Target, an HTH HARE-type domain-containing protein from Bacillota: MTQCEAIIEALQALGGEATIKEVDEWLDRNYPNRWKGSGTSLADMVPLERGGNISSSVPQHFRVLERVGPGRYKLTYEL

Starting antibody Fv: VH: QVQLVQSGAEVKKPGASVKVSCKAFGYTFTGYFMHWVRQAPGQGLEWVGWISPKKGTTNYAQKFQGRVTMTRDTSISTAYMELSRLRSDDTAVYYCAREAVGTGELEIWGQGTMVTVSS VL: DIQMTQSPSSVSASVGDRVTIACRASESIRFYLNWYQQRPGKAPQLLIYAASNLASGVPSRFSGSGSGTDFTLTINSLQPEDFATYYCQQAYDLPLTFGGGTKLEIK

Backbone model:
Amino acid sequence: MTQCEAIIEALQALGGEATIKEVDEWLDRNYPNRWKGSGTSLADMVPLERGGNISSSVPQHFRVLERVGPGRYKLTYEL
Amino acid sequence: QVQLVQSGAEVKKPGASVKVSCKAFGYTFTGYFMHWVRQAPGQGLEWVGWISPKKGTTNYAQKFQGRVTMTRDTSISTAYMELSRLRSDDTAVYYCAREAVGTGELEIWGQGTMVTVSS
Amino acid sequence: DIQMTQSPSSVSASVGDRVTIACRASESIRFYLNWYQQRPGKAPQLLIYAASNLASGVPSRFSGSGSGTDFTLTINSLQPEDFATYYCQQAYDLPLTFGGGTKLEIK
């Protein structure tokens, strides 16, 4: 289970949109002591065409988020 | 090359309004959130609020609710902050600042606009 | 709201000294803590993001550490250009909040 996979799971459970704080709290409950925080990964999971980080090493298929406010991210539904 | 250029200093009387502009250069204006932060003379930094240039959505600090309006014009890559019903304690330098993606740091700052409110 | 407390409010130091500035959050902000430098008459500039990462172009004499509620900015071997005011800022939750600042003065 990668952090990106866990973040997608968290966002799905949280209704498709959440803050960094809400995602981090969900991950702590469901995957205790696995990650220090999701903020960098959440930012890197935004596609380049939506303002994502050009230097991100996150695979393209995990770039499925939209940043909708400071520290707030939403799953983009391509399915 | 990436920069934010703000409108010039303003002197206002109590009860008036002021509208400060912030023009973006060297990056995609709609790709980053814009914050406004003020600093009263000799004081610290105080967050006023933010705007999404893409969507026009805003969020304001509670103390400014009802007095501040943030807008933008995407055709000229410019953000605006308007503060109404000015008081002497609104005297400050007002900064626009572009948020970096991810951890919320304010990575690019305008030069500041001094707003003086005096009778 | 998450309150940020900086200490000391001012410090007097000489070129070549090592200075440490503290920042405390009223609740855990994990690592979502930024540091800014403001020289007199200038806009703030980002120094450190996410507690410990140097912003582009920032000299390696600056470092940040901490997590949770307690954070530290350290300046090794002060230079004349480092005499400025330093602010911490949390980016964990809205509203964004700043520490009260630490003014670093010569001597």

The binder's heavy and light chain residues carry the prefixes H: and L:, numbered sequentially along each chain; unprefixed residues are the target's. All structures and outcomes here were computed, and none was measured in the laboratory.

The site had two parts. The heavy chain covered a strand running from Glu66 to Gly69 and the loop residue Pro70 after it. The light chain met a helical surface bearing Ile20, Lys21, Asp24 and Asp28, along with Lys36 to Gly39, where a loop entered a helix. The starting Fv was the first incumbent, and each candidate was built on and compared with the incumbent of the time.

## Candidate 1

H:Trp50Tyr ranked worse than the incumbent. The CDR-H2 tryptophan had rested against Gly69 and Pro70, and the tyrosine variant could not be placed reliably. Its smaller ring probably covered this patch less well.

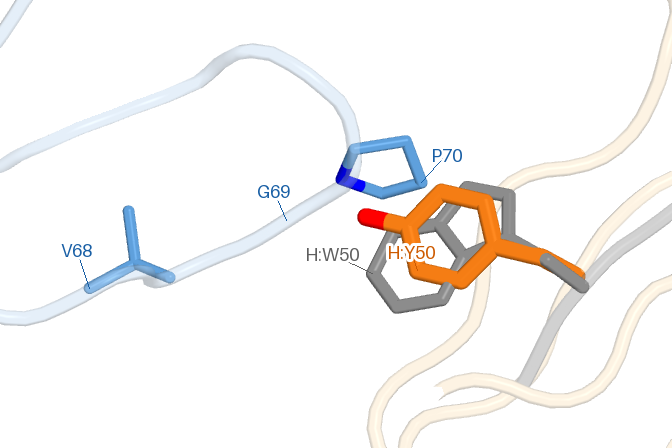
H:Trp50Tyr is shown near Val68, Gly69 and Pro70, with the old side chain gray, the new one orange and the target blue. These views use one predicted model apiece and draw its polar contacts as dashes; the discussion ignores those that don't recur across predictions.

## Candidate 2

H:Tyr32Phe/H:Phe33Tyr brought a large predicted loss. In CDR-H1, H:Tyr32 had made no consistent target contact, whereas H:Phe33 had lain along Arg67, Val68, Gly69 and Pro70. That made H:Phe33Tyr the likelier cause, but this candidate gave no trustworthy complex and did not separate the changes.

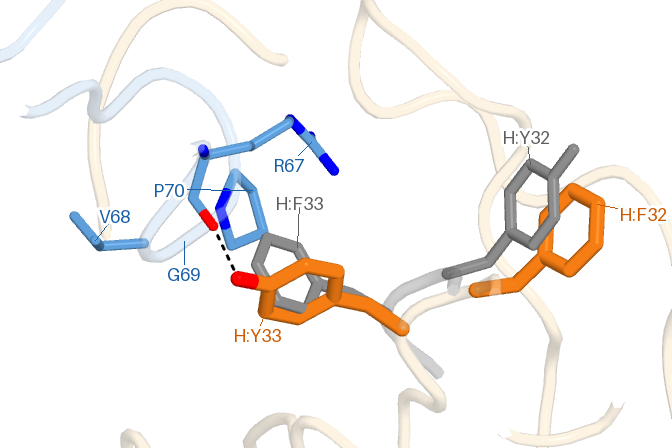
H:Tyr32Phe/H:Phe33Tyr is shown with Arg67 to Pro70.

## Candidate 3

H:Glu99Thr was computed to be highly unfavorable. The CDR-H3 glutamate had formed a salt bridge with Arg67 and touched Pro70. Threonine is neutral, shorter and branched, so it plausibly served neither role, although the variant's binding mode remained uncertain.

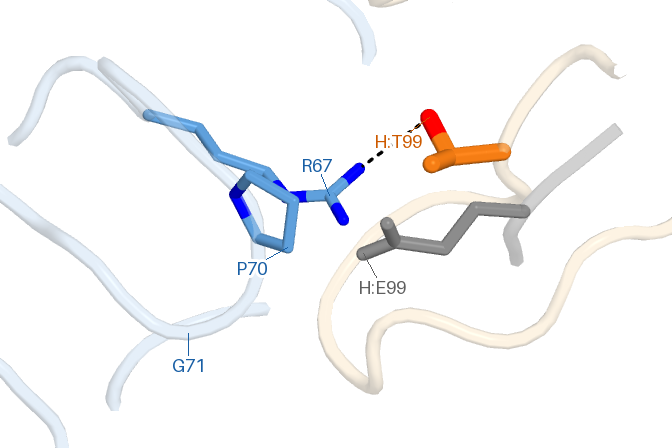
H:Glu99Thr appears with Arg67, Pro70 and Gly71.

## Candidate 4

With L:Arg30Ile, the Fv was expected to be a much weaker binder. The CDR-L1 arginine had paired with the carboxylates of Asp24 and Asp28. No dependable arrangement emerged for isoleucine, which presumably left this acidic patch facing a hydrocarbon in place of a complementary charge.

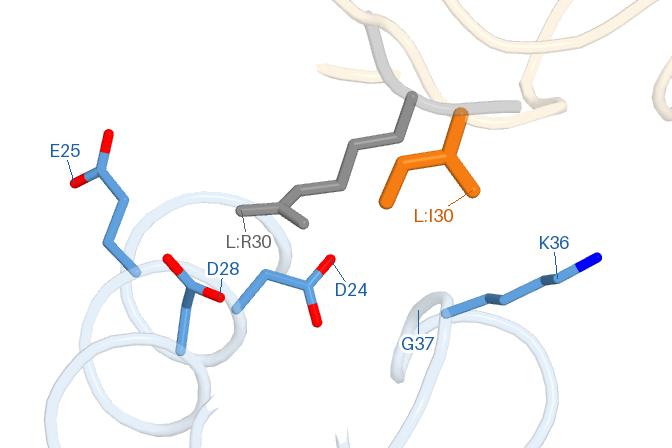
L:Arg30Ile is drawn beside Asp24, Glu25 and Asp28.

## Candidate 5

H:Phe33Glu made a far poorer predicted binder, with no settled position on the target. Glutamate lacks the flat nonpolar face that had covered Arg67 to Pro70. The cost of burying its charge may have outweighed any attraction to Arg67.

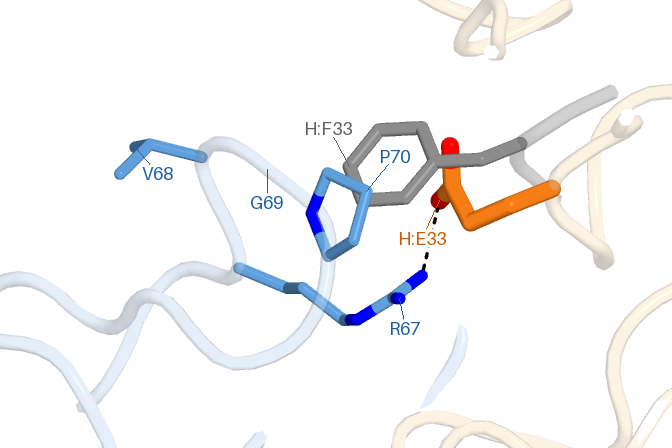
H:Phe33Glu is shown against Arg67 to Pro70.

## Candidate 6

L:Tyr32Phe produced a predicted loss. The CDR-L1 tyrosine had contacted Ile20 and Gly39 while hydrogen bonding to Asp24 and the backbone of Ser38 and Gly39. The new contacts were unresolved, but the change removed only the hydroxyl, suggesting that its bonds mattered.

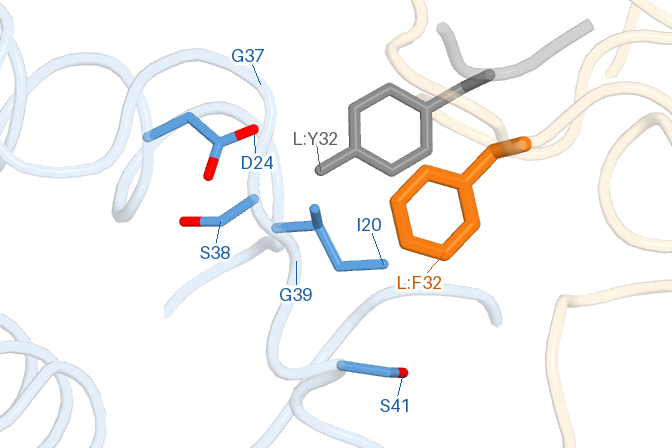
L:Tyr32Phe appears with Ile20, Asp24, Ser38 and Gly39.

## Candidate 7

L:Arg30Lys ranked better and became the incumbent. Lysine still leaned on Asp24 and formed a salt bridge with Asp28, but lacked arginine's bridge to Asp24. Taken with the isoleucine result, this suggested a preference for positive charge here. The contacts did not explain lysine's advantage over arginine.

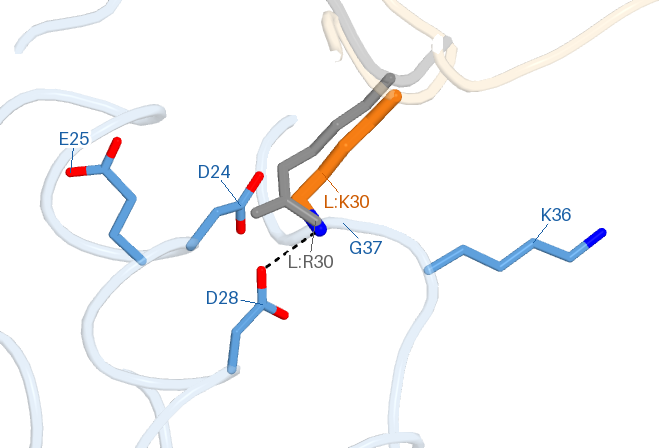
L:Arg30Lys is drawn beside Asp24, Glu25 and Asp28.

## Candidate 8

H:Phe33Tyr, now alone, ranked far worse. An added hydroxyl was enough to leave the complex poorly defined, supporting the suspicion raised by candidate 2. The ring's seat on Arg67 to Pro70 may have offered neither room nor a partner for a polar tip.

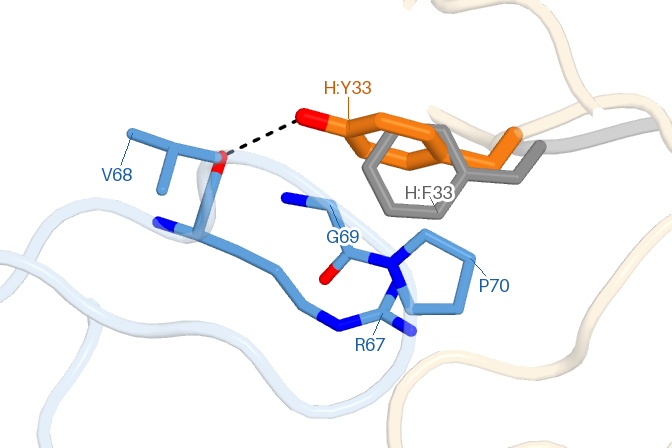
H:Phe33Tyr is shown with Arg67 to Pro70.

## Candidate 9

L:Phe31Thr/L:Tyr92Asp was computed to be strongly unfavorable. L:Phe31 in CDR-L1 had covered Lys36 and Gly37, and L:Tyr92 in CDR-L3 had pressed against Ile20 and Lys21. Small polar replacements probably sacrificed that packing, but the variant's placement was unreliable and neither change could be blamed alone.

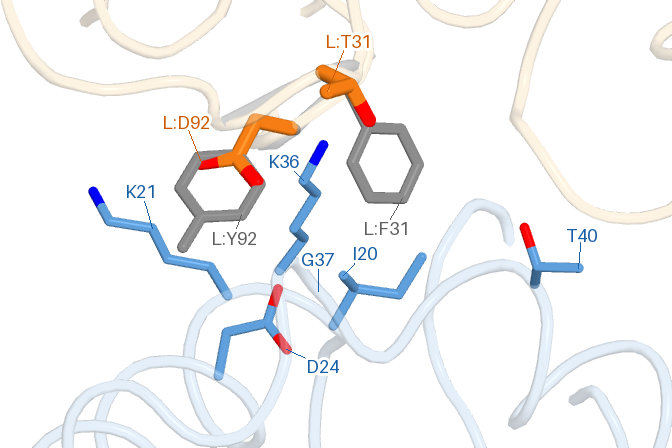
L:Phe31Thr/L:Tyr92Asp is overlaid on the earlier design's pose, near Ile20, Lys21, Lys36 and Gly37.

## Candidate 10

L:Phe31Tyr gave a predicted gain and was carried forward. The ring stayed on Lys36 and Gly37, and the residue now hydrogen bonded to the backbone of Gly37 and Gly39. Glycines leave the main chain accessible, which likely let a hydroxyl find partners here, although the same substitution had fared badly at H:Phe33.

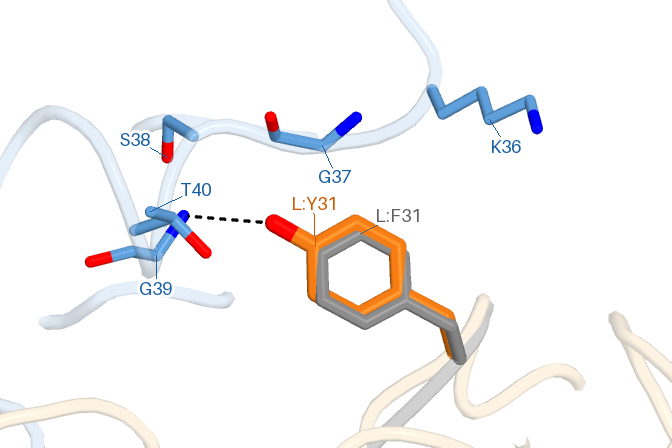
L:Phe31Tyr appears alongside Lys36 to Thr40.

## Candidate 11

A large predicted loss followed L:Glu27Asp/L:Tyr31Asn. L:Glu27 had formed a salt bridge with Lys21, which the shorter aspartate might not reach. Asparagine can hydrogen bond, but lacks the ring and length with which L:Tyr31 had engaged Lys36, Gly37 and Gly39. No credible complex emerged, and either change could have been responsible.

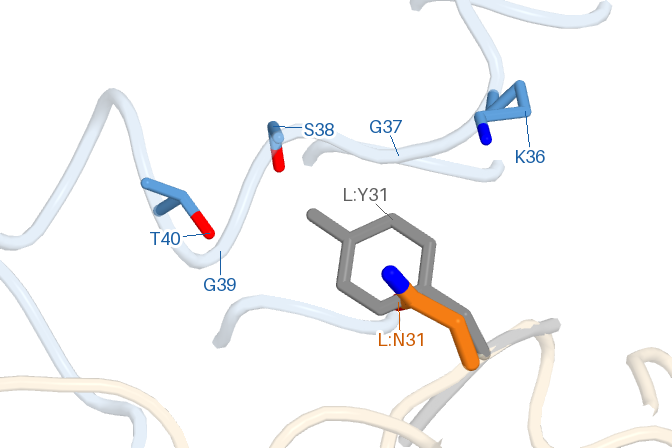
L:Tyr31Asn is shown with Lys36 to Thr40.

## Candidate 12

H:Val101Lys/H:Thr103Ile was computed to be favorable, and both changes entered the incumbent. In CDR-H3, the valine had only grazed Gly51, Asn53 and Arg67, and the threonine Gly39 and Thr40. Now H:Lys101 lay against Gly51 and hydrogen bonded to its backbone, while H:Ile103 sat on Gly39.

Hydrogen bonds also appeared between Arg67 and the backbone of H:Ala100 and H:Gly102, and between L:Tyr31 and the Thr40 backbone. The larger side chains may have seated the whole loop more closely, though their separate contributions were unknown.

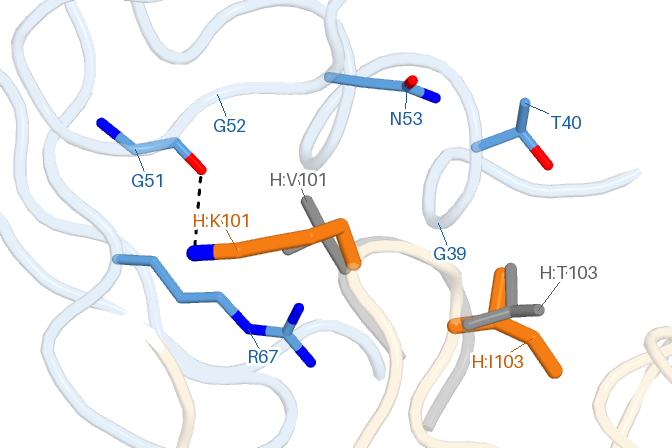
H:Val101Lys/H:Thr103Ile is drawn with Gly39, Thr40, Gly51, Asn53 and Arg67.

## Candidate 13

L:Asp93Ala left predicted binding about the same and was not kept. The CDR-L3 aspartate had packed against Lys21 and paired with its charge, whereas alanine scarcely reached it. That salt bridge apparently added little, perhaps because its attraction was offset by the cost of shedding water.

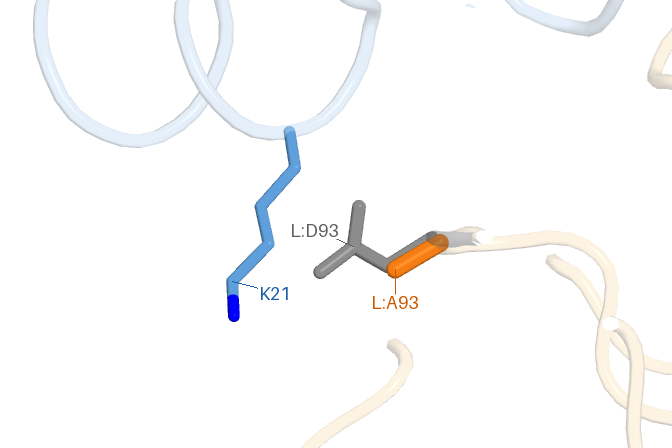
L:Asp93Ala appears next to Lys21.

## Candidate 14

L:Tyr92Ala was expected to be a much weaker binder. Tyrosine's packing against Ile20 and Lys21 shrank to a marginal contact with Lys21, and a new contact between L:Tyr31 and Thr40 did not compensate. Compared with candidate 13, this suggested that covering the helix's nonpolar surface mattered more than the neighboring charge pair.

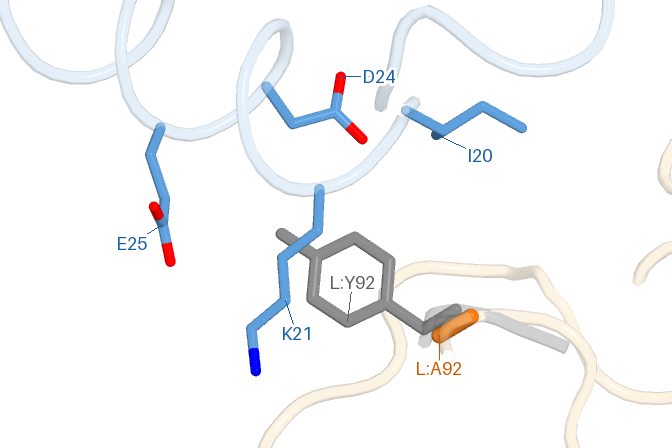
L:Tyr92Ala is shown with Ile20, Lys21, Asp24 and Glu25.

## Candidate 15

L:Tyr31Leu ranked far worse, and its orientation on the target was unclear. Tyrosine had covered Lys36 and Gly37, bonding to the backbone of Gly37, Gly39 and Thr40 and to the Thr40 side chain. Leucine has neither a flat ring nor a hydroxyl, so hydrophobic bulk alone seemed insufficient.

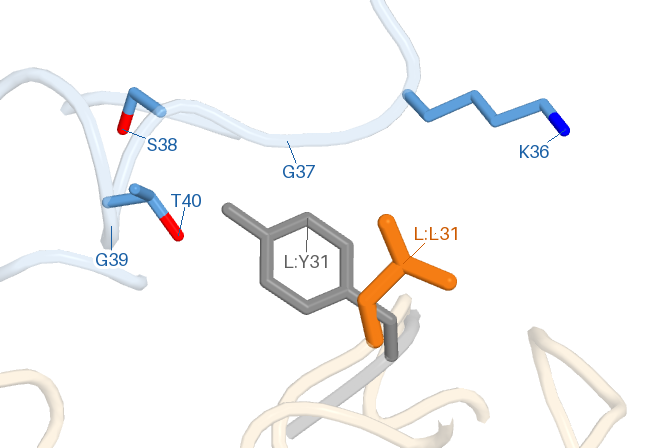
L:Tyr31Leu is drawn alongside Lys36 to Thr40.

## Candidate 16

H:Phe33Tyr/L:Tyr32Phe yielded a far poorer predicted binder, without a well-defined complex. It added a hydroxyl to the ring on Arg67 to Pro70 and removed the one serving Asp24, Ser38 and Gly39. Each change had been unfavorable alone, and the incumbent's newer contacts did not rescue the pair.

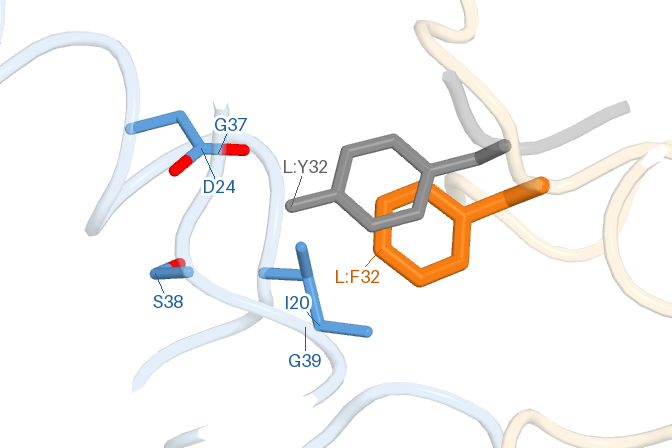
L:Tyr32Phe is shown among Ile20, Asp24 and Gly37 to Gly39.

## Candidate 17

H:Gly104Ile was expected to be a stronger binder and took over as the incumbent. The CDR-H3 glycine had no persistent target contact, but isoleucine reached Pro70 and Gly71. It probably filled unused space, extending the nonpolar cover around the proline.

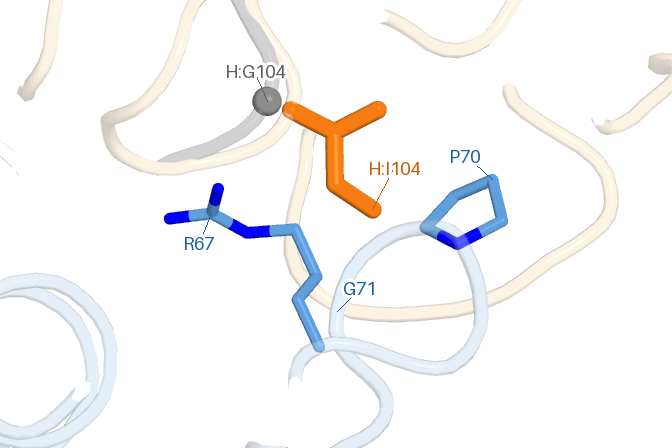
H:Gly104Ile appears with Arg67, Pro70 and Gly71.

## Candidate 18

H:Lys101Val/L:Tyr31Phe, restoring both starting residues, was computed to be unfavorable. Valine only brushed Gly51 and Arg67, without the hydrogen bonds seen with lysine. Phenylalanine stayed on Lys36 and Gly37 but lost the bonds to Gly37, Gly39 and Thr40. This agreed with candidates 10 and 12 without showing which reversion cost more.

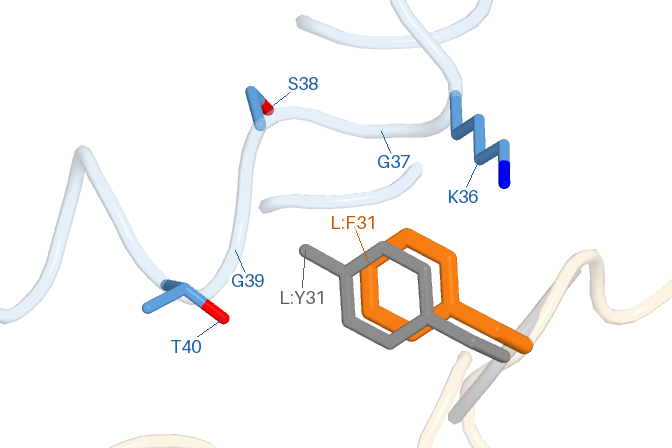
L:Tyr31Phe is shown beside Lys36 to Thr40.

## Final design

Candidate 17 was the best overall and ranked far better than the start, with a confidently predicted interface. It carried H:Val101Lys/H:Thr103Ile/H:Gly104Ile and L:Arg30Lys/L:Phe31Tyr.

Final sequence: VH: QVQLVQSGAEVKKPGASVKVSCKAFGYTFTGYFMHWVRQAPGQGLEWVGWISPKKGTTNYAQKFQGRVTMTRDTSISTAYMELSRLRSDDTAVYYCAREAKGIIELEIWGQGTMVTVSS VL: DIQMTQSPSSVSASVGDRVTIACRASESIKYYLNWYQQRPGKAPQLLIYAASNLASGVPSRFSGSGSGTDFTLTINSLQPEDFATYYCQQAYDLPLTFGGGTKLEIK

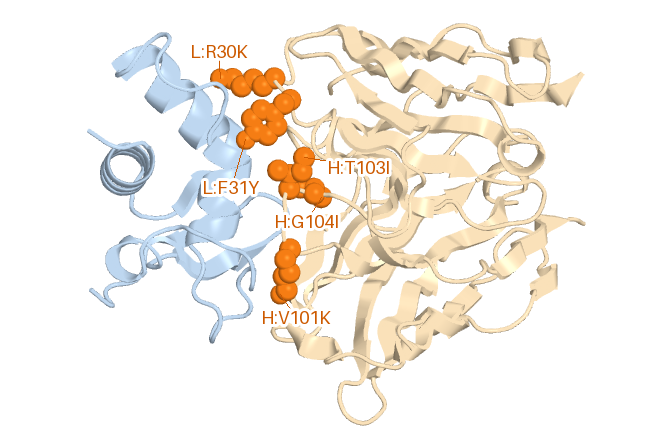
The whole final complex is shown with the target pale blue, the binder pale orange and side chains that differ from the start as orange spheres.

## What the target wanted

Around the strand and Pro70, the predictions favored close packing by H:Phe33 and H:Trp50, extended by the nonpolar H:Ile104. They preferred H:Glu99 to threonine, although the final model kept only its Pro70 contact and not its Arg67 salt bridge. The long, charged H:Lys101 and hydrophobic H:Ile103 were favored as a pair, reaching Gly51 and Gly39.

On the light chain, they favored rings with hydroxyls, L:Tyr31 and L:Tyr32, to engage Asp24 and the backbone from Gly37 to Thr40. They also favored a positive side chain facing Asp24 and Asp28, best supplied by L:Lys30, and the bulk of L:Tyr92 against Lys21. The charge of L:Asp93 appeared dispensable.

The predictions argued against tyrosine or glutamate in place of H:Phe33, a smaller ring at H:Trp50, a hydrophobic replacement for L:Lys30, and stripping the hydroxyls from L:Tyr31 and L:Tyr32 or the rings from L:Tyr31 and L:Tyr92.